# Mutating a minibinder against a MaoC family dehydratase

The binder covers a mixed surface on a MaoC family dehydratase N-terminal domain-containing protein from Bdellovibrionota. Helices supply aromatic and charged side chains, with loops alongside and a strand whose backbone is open to hydrogen bonding. The 72-residue minibinder meets this surface with its second and third helices and the loop between them. All structures and binding effects here come from computation, and none has been measured.

Target sequence: MSPPMDGLKSQIGRLSSERKVTLSGTEMRDFATCVKATVGATSHSPISSVAIPTVFTIFRQGEFELMDALGIQLKQVLHAEQEYELKAPLSPSEEIRFVTRLASVVEKKSKTANMAFMAFETDFVRVADEVTVATARSTMVYRELLG

Starting design: GAEELERRLLEVARAHGNEEGEEQAFNIVADVEAVVEGRAGVPVPADPAERDEVFEALQELAVRLFERALSQ

The predicted pose of the binder on its target:
């Protein structure tokens, strides 16, 4: 039995474990090609300005860890929204650590279901200099059927 | 579009017998949509036809990377 929606609100602020990944230059270049970014488009690192979701999709493991800890399986939720903000250029071979938090829970009711909109926020930090290079926000809708 | 990408990713996951992969298909589609819709911090073309080209290229990349990941 999934936890009640009131139990979800008590978990706001809960953190995942810390994870690390090393950025792949090949994946970053392939992504840049897909989005029609030109090499040299930025003055600092043309590849790094476009390394988003192929690089960061795999880094949603903190969200999955938190949902698992809450007793929520991915098949019980709808992924409503995904947003990323790049804050600094990314380069191949950089080690990035990241931690996810359950940032908010907003309840909405309908005649057939109670819904909880959960927002998970992730900070991506470059290990070498402790600079936050990106943030992500995922909105998941957990649905509890009435009847 | 997104429906075709989802179908392709589910097909890959099922071919590998990977139940967790089936759940990831929806997350990958959401990430591709975020990029094409300008929510990923990456400049996207204003022209809808060029955005379609970006989506198609990302779809091929996503399927390829997903297949590689599940083959390990």
């Amino acid at each position: 039995m999934s936890p009640p929606m009131d139990g979800l609100k008590s978990q706001i602020g809960r953190l995942s474990s810390e994870r690390k990944v090393t950025l792949s230059g090949t994946e970053m270049r392939d992504f840049a090609t897909c989005v029609k970014a030109t090499v040299g488009a930025t003055s600092h690192s043309p590849i790094s300005s476009v390394a988003i979701p192929t690089v960061f999709t795999i880094f949603r493991q903190g969200e999955f860890e938190l949902m698992d800890a809450l007793g929520i399986q991915l098949k019980q939720v709808l992924h409503a929204e995904q947003e990323y903000e790049l804050k600094a250029p990314l380069s191949p071979s950089e080690e990035i650590r990241f931690v996810t938090r359950l940032a908010s829970v907003v309840e909405k009711k309908s005649k057939t279901a109670n819904m909880a909109f959960m927002a998970f926020e992730t900070d991506f930090v470059r290990v070498a200099d402790e600079v936050t290079v990106a943030t992500a926000r995922s909105t998941m809708v957990y649905r509890e059927l009435l009847g | 579009g997104a429906e075709e990408l989802e179908r392709r990713l589910l097909e890959v996951a099922r071919a590998h017998g990977n139940e967790e992969g089936e759940e990831q298909a929806f997350n990958i589609v959401a990430d591709v949509e975020a990029v094409v819709e300008g929510r990923a911090g990456v400049p996207v073309p204003a022209d809808p036809a060029e955005r379609d080209e970006v989506f198609e290229a990302l779809q091929e990349l996503a399927v390829r990377l997903f297949e590689r990941a599940l083959s390990q």

Each design is compared with the working design, the best one so far. Mutations are always in the binder.

## R39W

R39, in the binder's loop, hydrogen bonds to the backbone of target Q82, rests against E83 and pairs backbone to backbone with Y84. With tryptophan here, predicted affinity decreases. W39 only grazes the strand, and although binder R68 gains a salt bridge to target E27, that apparently cannot replace the lost hydrogen bonds.

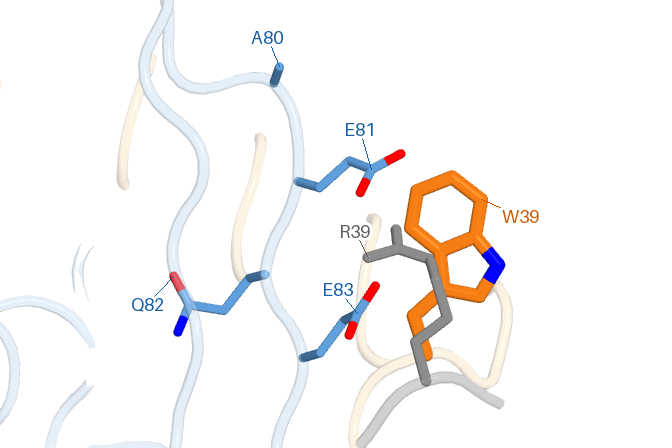
R39W near target E81, Q82 and E83, with the old side chain in gray, the new one in orange and target residues in blue. Each close-up shows one of several predicted models, with close polar atoms joined by dashes; only those that persist from model to model count as bonds in the text.

## L61P

On helix 3, L61 lies against target D30, F31 and C34. Proline brings a large predicted loss, and the complex cannot be modelled with confidence. The substitution shortens a packing side chain and probably also disturbs the helix, since proline has no backbone NH to donate.

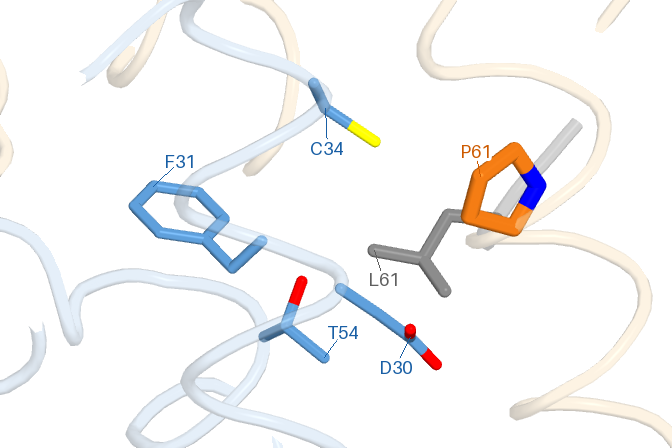
L61P laid onto the earlier design's pose, with target D30, F31, C34 and T54.

## F26R

F26, on helix 2, only brushes target H79. Arginine leaves computed binding about level. It makes no lasting contact with the target, so the position seems to contribute little in this design.

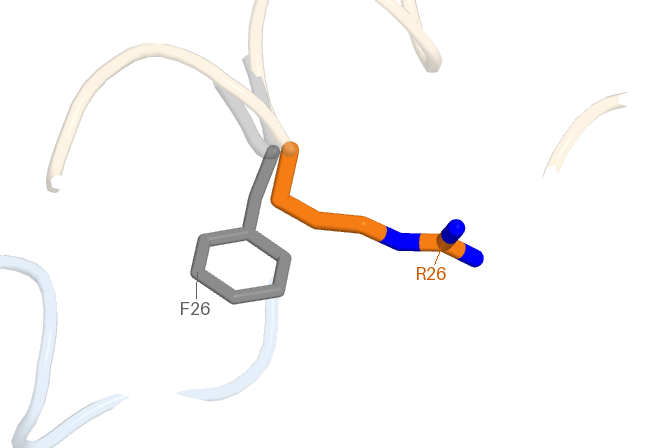
F26R, with no target residue close enough to draw.

## L65K

L65 on helix 3 is in faint contact with target E27 and T54. The lysine design performs much like the working design in silico. K65 settles against E27, but the opposite charges form no salt bridge and bring no evident benefit.

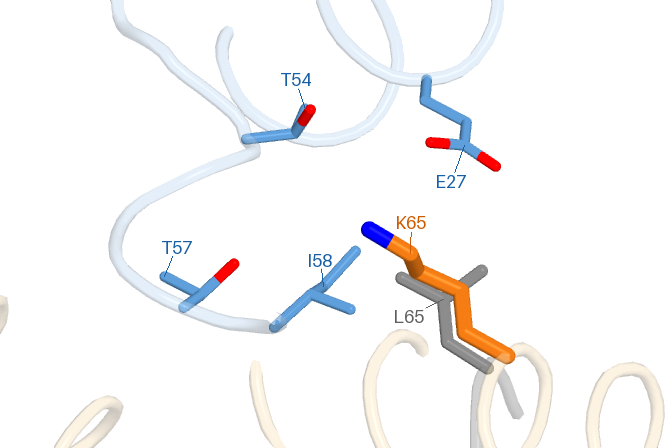
L65K with target E27, T54, T57 and I58.

## V35M

Binder V35, on helix 2, sits against target F31. Computed binding goes down with methionine. M35 keeps that contact and others appear elsewhere, but binder R39 loses its backbone pairing with target Y84. The longer side chain may nudge the neighboring loop off the strand.

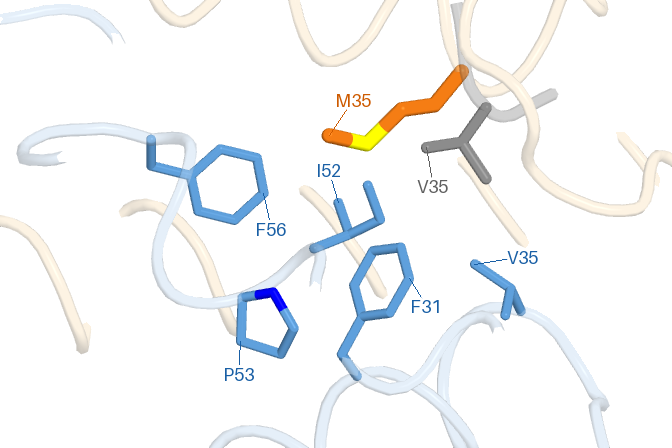
V35M with target F31, V35, I52, P53 and F56.

## E23L

E23 on helix 2 leans on target L74. With leucine in its place, predicted affinity increases. L23 touches both L74 and F64, and this hydrophobic patch probably suits a hydrocarbon better than a carboxylate, which is costly to strip of water. E23L enters the working design.

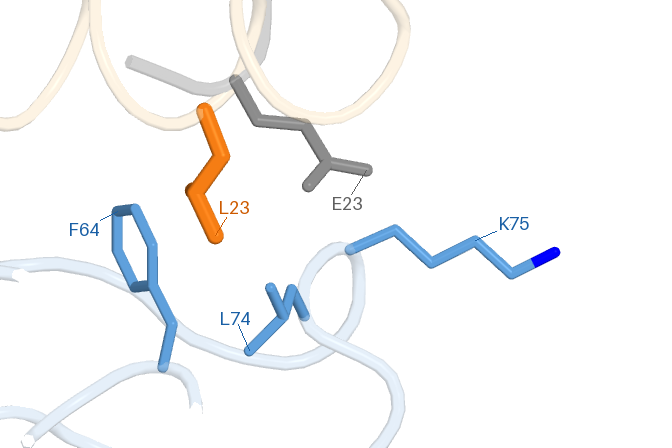
E23L with target F64, L74 and K75.

## E20K

One helical turn earlier, binder E20 contacts target F64. Reversing its charge with lysine makes little predicted difference. K20 merely skims F64 and L74, and binder I28 leaves target T57, suggesting that neither original contact is essential. E20 stays.

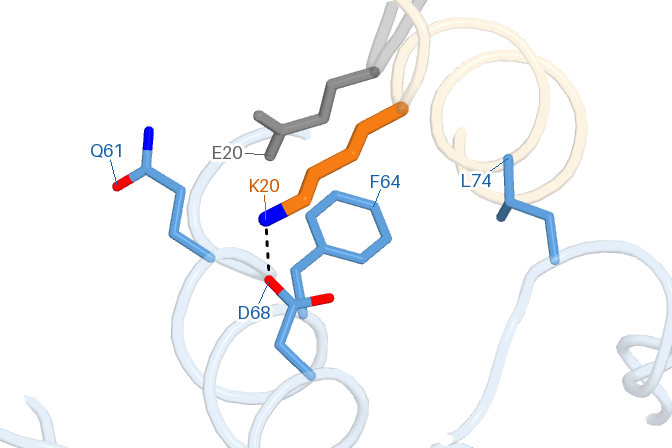
E20K with target Q61, F64, D68 and L74.

## V54F

V54, on helix 3, fits against target V35 and K36. The phenylalanine design underperforms badly in silico. No reliable binding pose emerges, so there are no contacts to interpret, though the ring may simply be too large for the space.

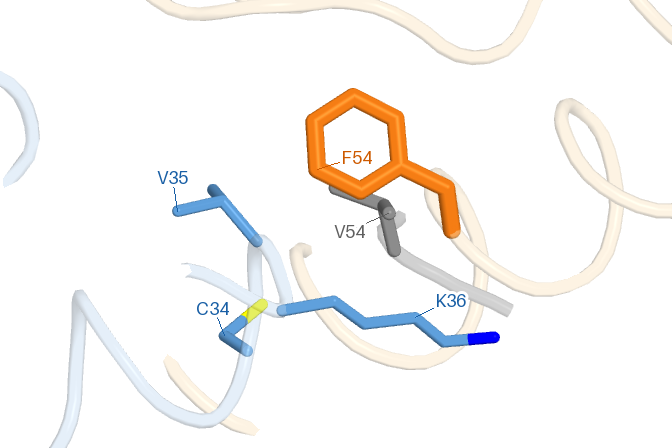
V54F with target C34, V35 and K36.

## N27S

Binder N27, on helix 2, touches target R60 and F64 and hydrogen bonds to R60 through both side chain and backbone. Serine gives a predicted gain. S27 still lies against R60 but now contacts and hydrogen bonds to H79, while binder I28 reaches target F56. The smaller side chain may let the helix seat more comfortably. N27S joins E23L in the working design.

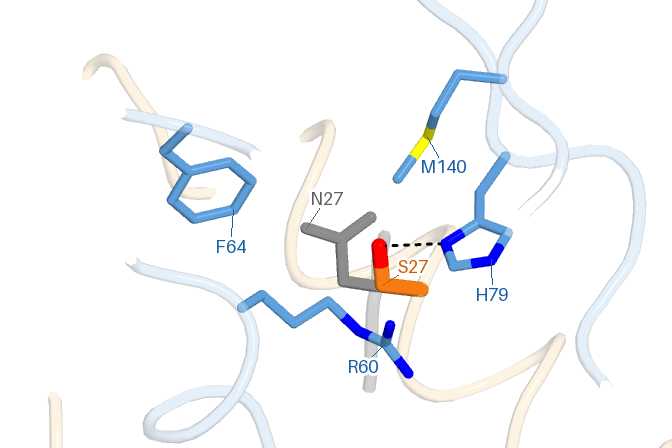
N27S with target R60, F64, H79 and M140.

## D31L

D31, also on helix 2, forms a salt bridge with target R60 and both touches and hydrogen bonds to Y84. Leucine produces a predicted loss. L31 contacts target P53 and Y84 but can make neither polar interaction, and binder S27 loses its hold on H79. Despite new contacts along the helix, this spot seems to need a charged partner for R60.

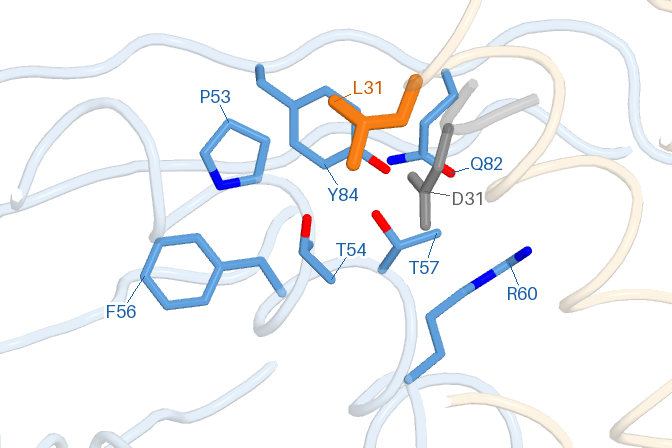
D31L with target P53, F56, R60, Q82 and Y84.

## A40Y

In the binder's loop, A40 rests on target Y84. Predicted affinity decreases sharply with tyrosine. Y40 still touches Y84, so the contacts do not explain the drop; crowding or strain in the loop is one possibility.

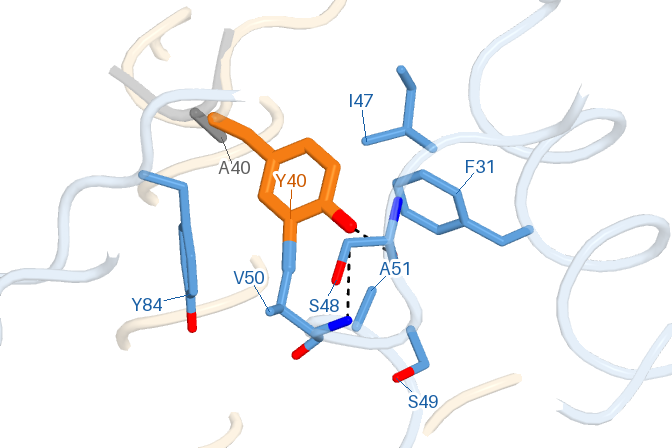
A40Y with target F31, I47, V50, A51 and Y84.

## V54F with L23 and S27

Phenylalanine again replaces binder V54, which touches target V35 and K36, now in a design carrying N27S. Computed binding goes down steeply. F54 keeps target V35 but loses K36, and binder Q24, V35 and A40 part from target T57, F31 and Y84, respectively. Such widespread changes suggest that the ring props the interface open.

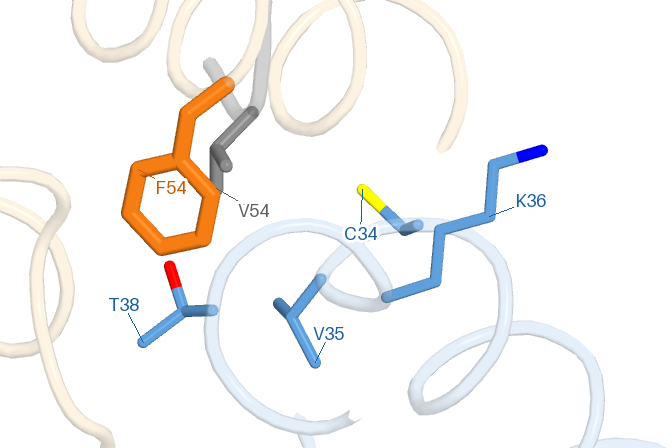
V54F with target C34, V35, K36 and T38.

## L61V

In the working design, L61 spans target D30, F31, C34 and F56. Trimming it to valine causes a large predicted loss. V61 reaches only C34, and binder Q24 slips off target T57. Valine, like proline, is shorter than leucine and less at home in a helix, so both reach and helix stability may matter.

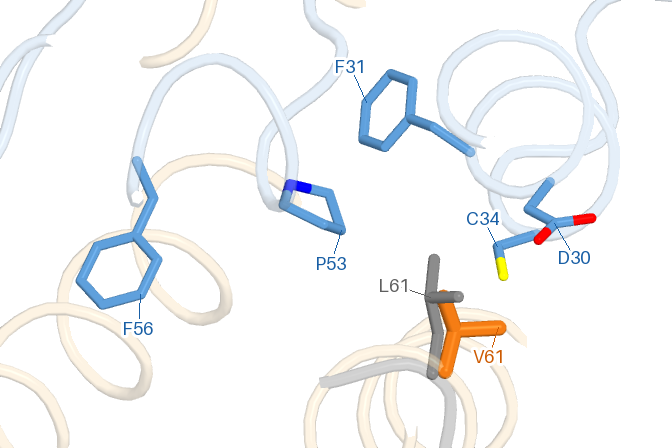
L61V with target D30, F31, C34, P53 and F56.

## A62Q

Next along helix 3, A62 touches target F56. Predicted affinity hardly moves with glutamine. Q62 grazes target P53, T54 and V55, while binder Q24 and I28 lose T57 and F56, respectively. These contacts appear dispensable, and the working design keeps alanine.

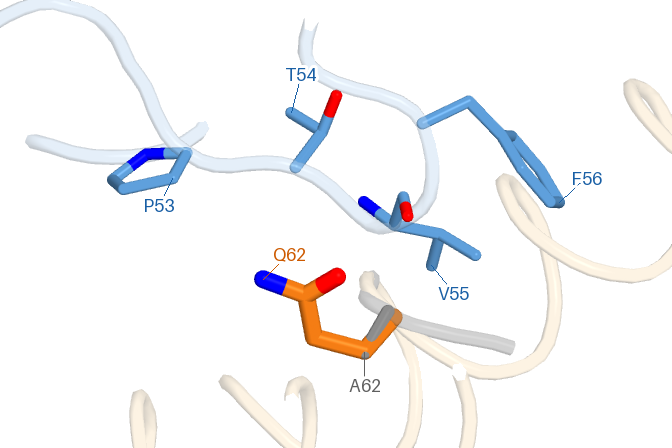
A62Q with target P53, T54, V55 and F56.

## Q59R

Q59 on helix 3 has no persistent contact with the target. The arginine design underperforms in silico. R59 finds no partner either. Binder Q24 and I28 lose the same contacts as they do with A62Q, where the loss is harmless, so the contacts leave this result unexplained.

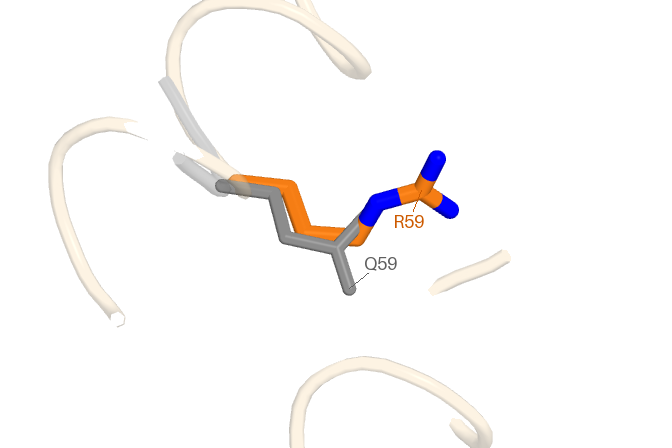
Q59R, with no target residue near enough to draw.

## E50Q

Binder E50, early in helix 3, is just within reach of target K36. Removing its charge with glutamine leaves computed binding essentially unchanged. Q50 is equally marginal, and target K36 keeps its salt bridge with binder E53, probably its more important partner.

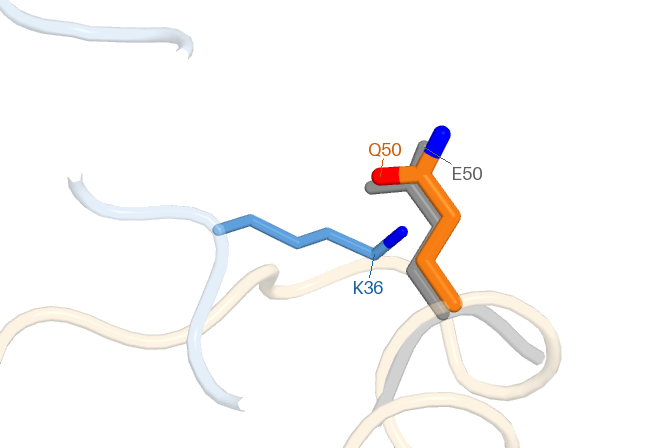
E50Q with target K36.

## L65Q

Binder L65 now lies against target F56. Glutamine yields neither a clear predicted gain nor a loss. Q65 touches V55 and F56, and the salt bridge from binder R64 to target D30 disappears at no apparent net cost. As with lysine, the position seems to tolerate a polar side chain.

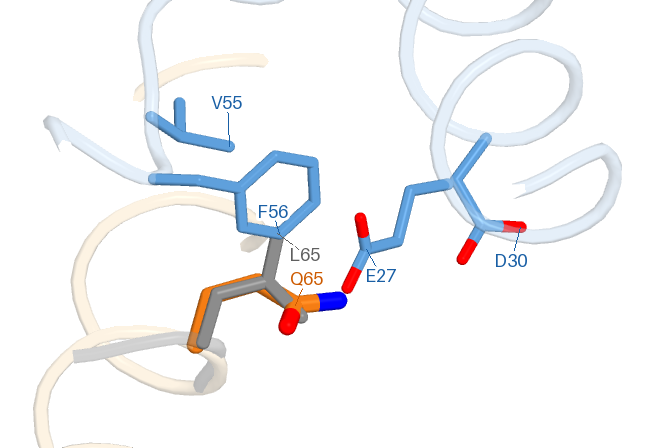
L65Q with target E27, D30, V55 and F56.

## E20D

Binder E20 contacts target F64 and L74 in the working design. Shortening it to aspartate holds predicted affinity steady. D20 keeps both contacts. Taken with E20K, this suggests that neither length nor charge matters much here.

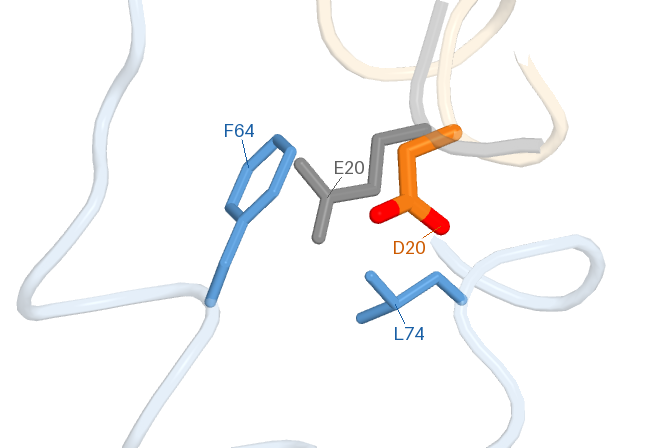
E20D with target F64 and L74.

## S27H

Binder S27 sits against target R60 and H79 and hydrogen bonds to H79. With histidine, computed binding goes down. H27 hydrogen bonds to R60 instead and touches R60, F64, H79 and M140, but binder E20 loses target F64 and L74, and L23 loses V77. The ring may displace the start of helix 2. Both asparagine and histidine trail serine in silico, which points to a preference for a small side chain.

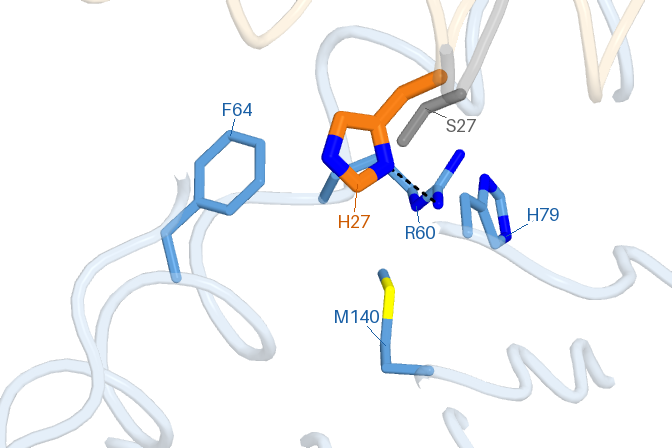
S27H with target R60, F64, H79 and M140.

## The final design

The best design carries E23L and N27S. Together they give a large predicted gain over the start, with a confidently modelled interface.

Final sequence: GAEELERRLLEVARAHGNEEGELQAFSIVADVEAVVEGRAGVPVPADPAERDEVFEALQELAVRLFERALSQ

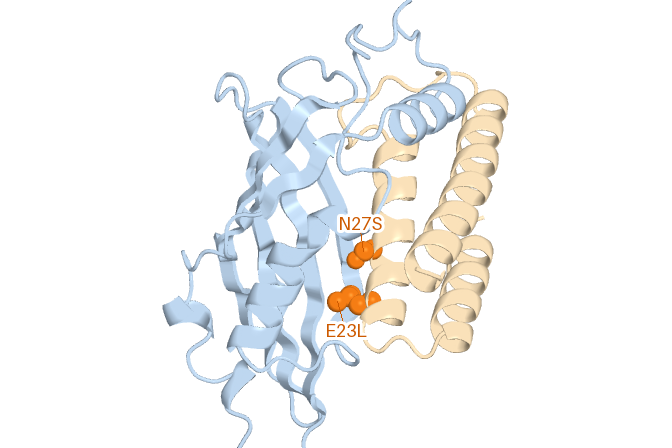
The final complex, with the target in pale blue, the binder in pale orange and the side chains that differ from the start as orange spheres.

## What this target wants from a binder

On helix 2, the predictions favor a hydrophobic side chain at binder position 23, where leucine finally covers target F64, L74, V77 and L78. They favor a small polar residue at 27, able to hydrogen bond to target H79, and aspartate at 31 to engage target R60 and Y84. In the loop, they favor R39, hydrogen bonded to the target's strand, followed by a compact A40.

Around target F31, C34 and V35, the predictions favor a close hydrophobic fit, with valine at binder positions 35 and 54 and leucine at 61. The changes to avoid are aromatic bulk at 27, 39, 40 or 54, methionine at 35, leucine at 31, and valine or proline at 61. Arginine at 59 is also disfavored, for no visible reason. Binder positions 20, 26, 50, 62 and 65 accept the substitutions tried with little change in predicted affinity.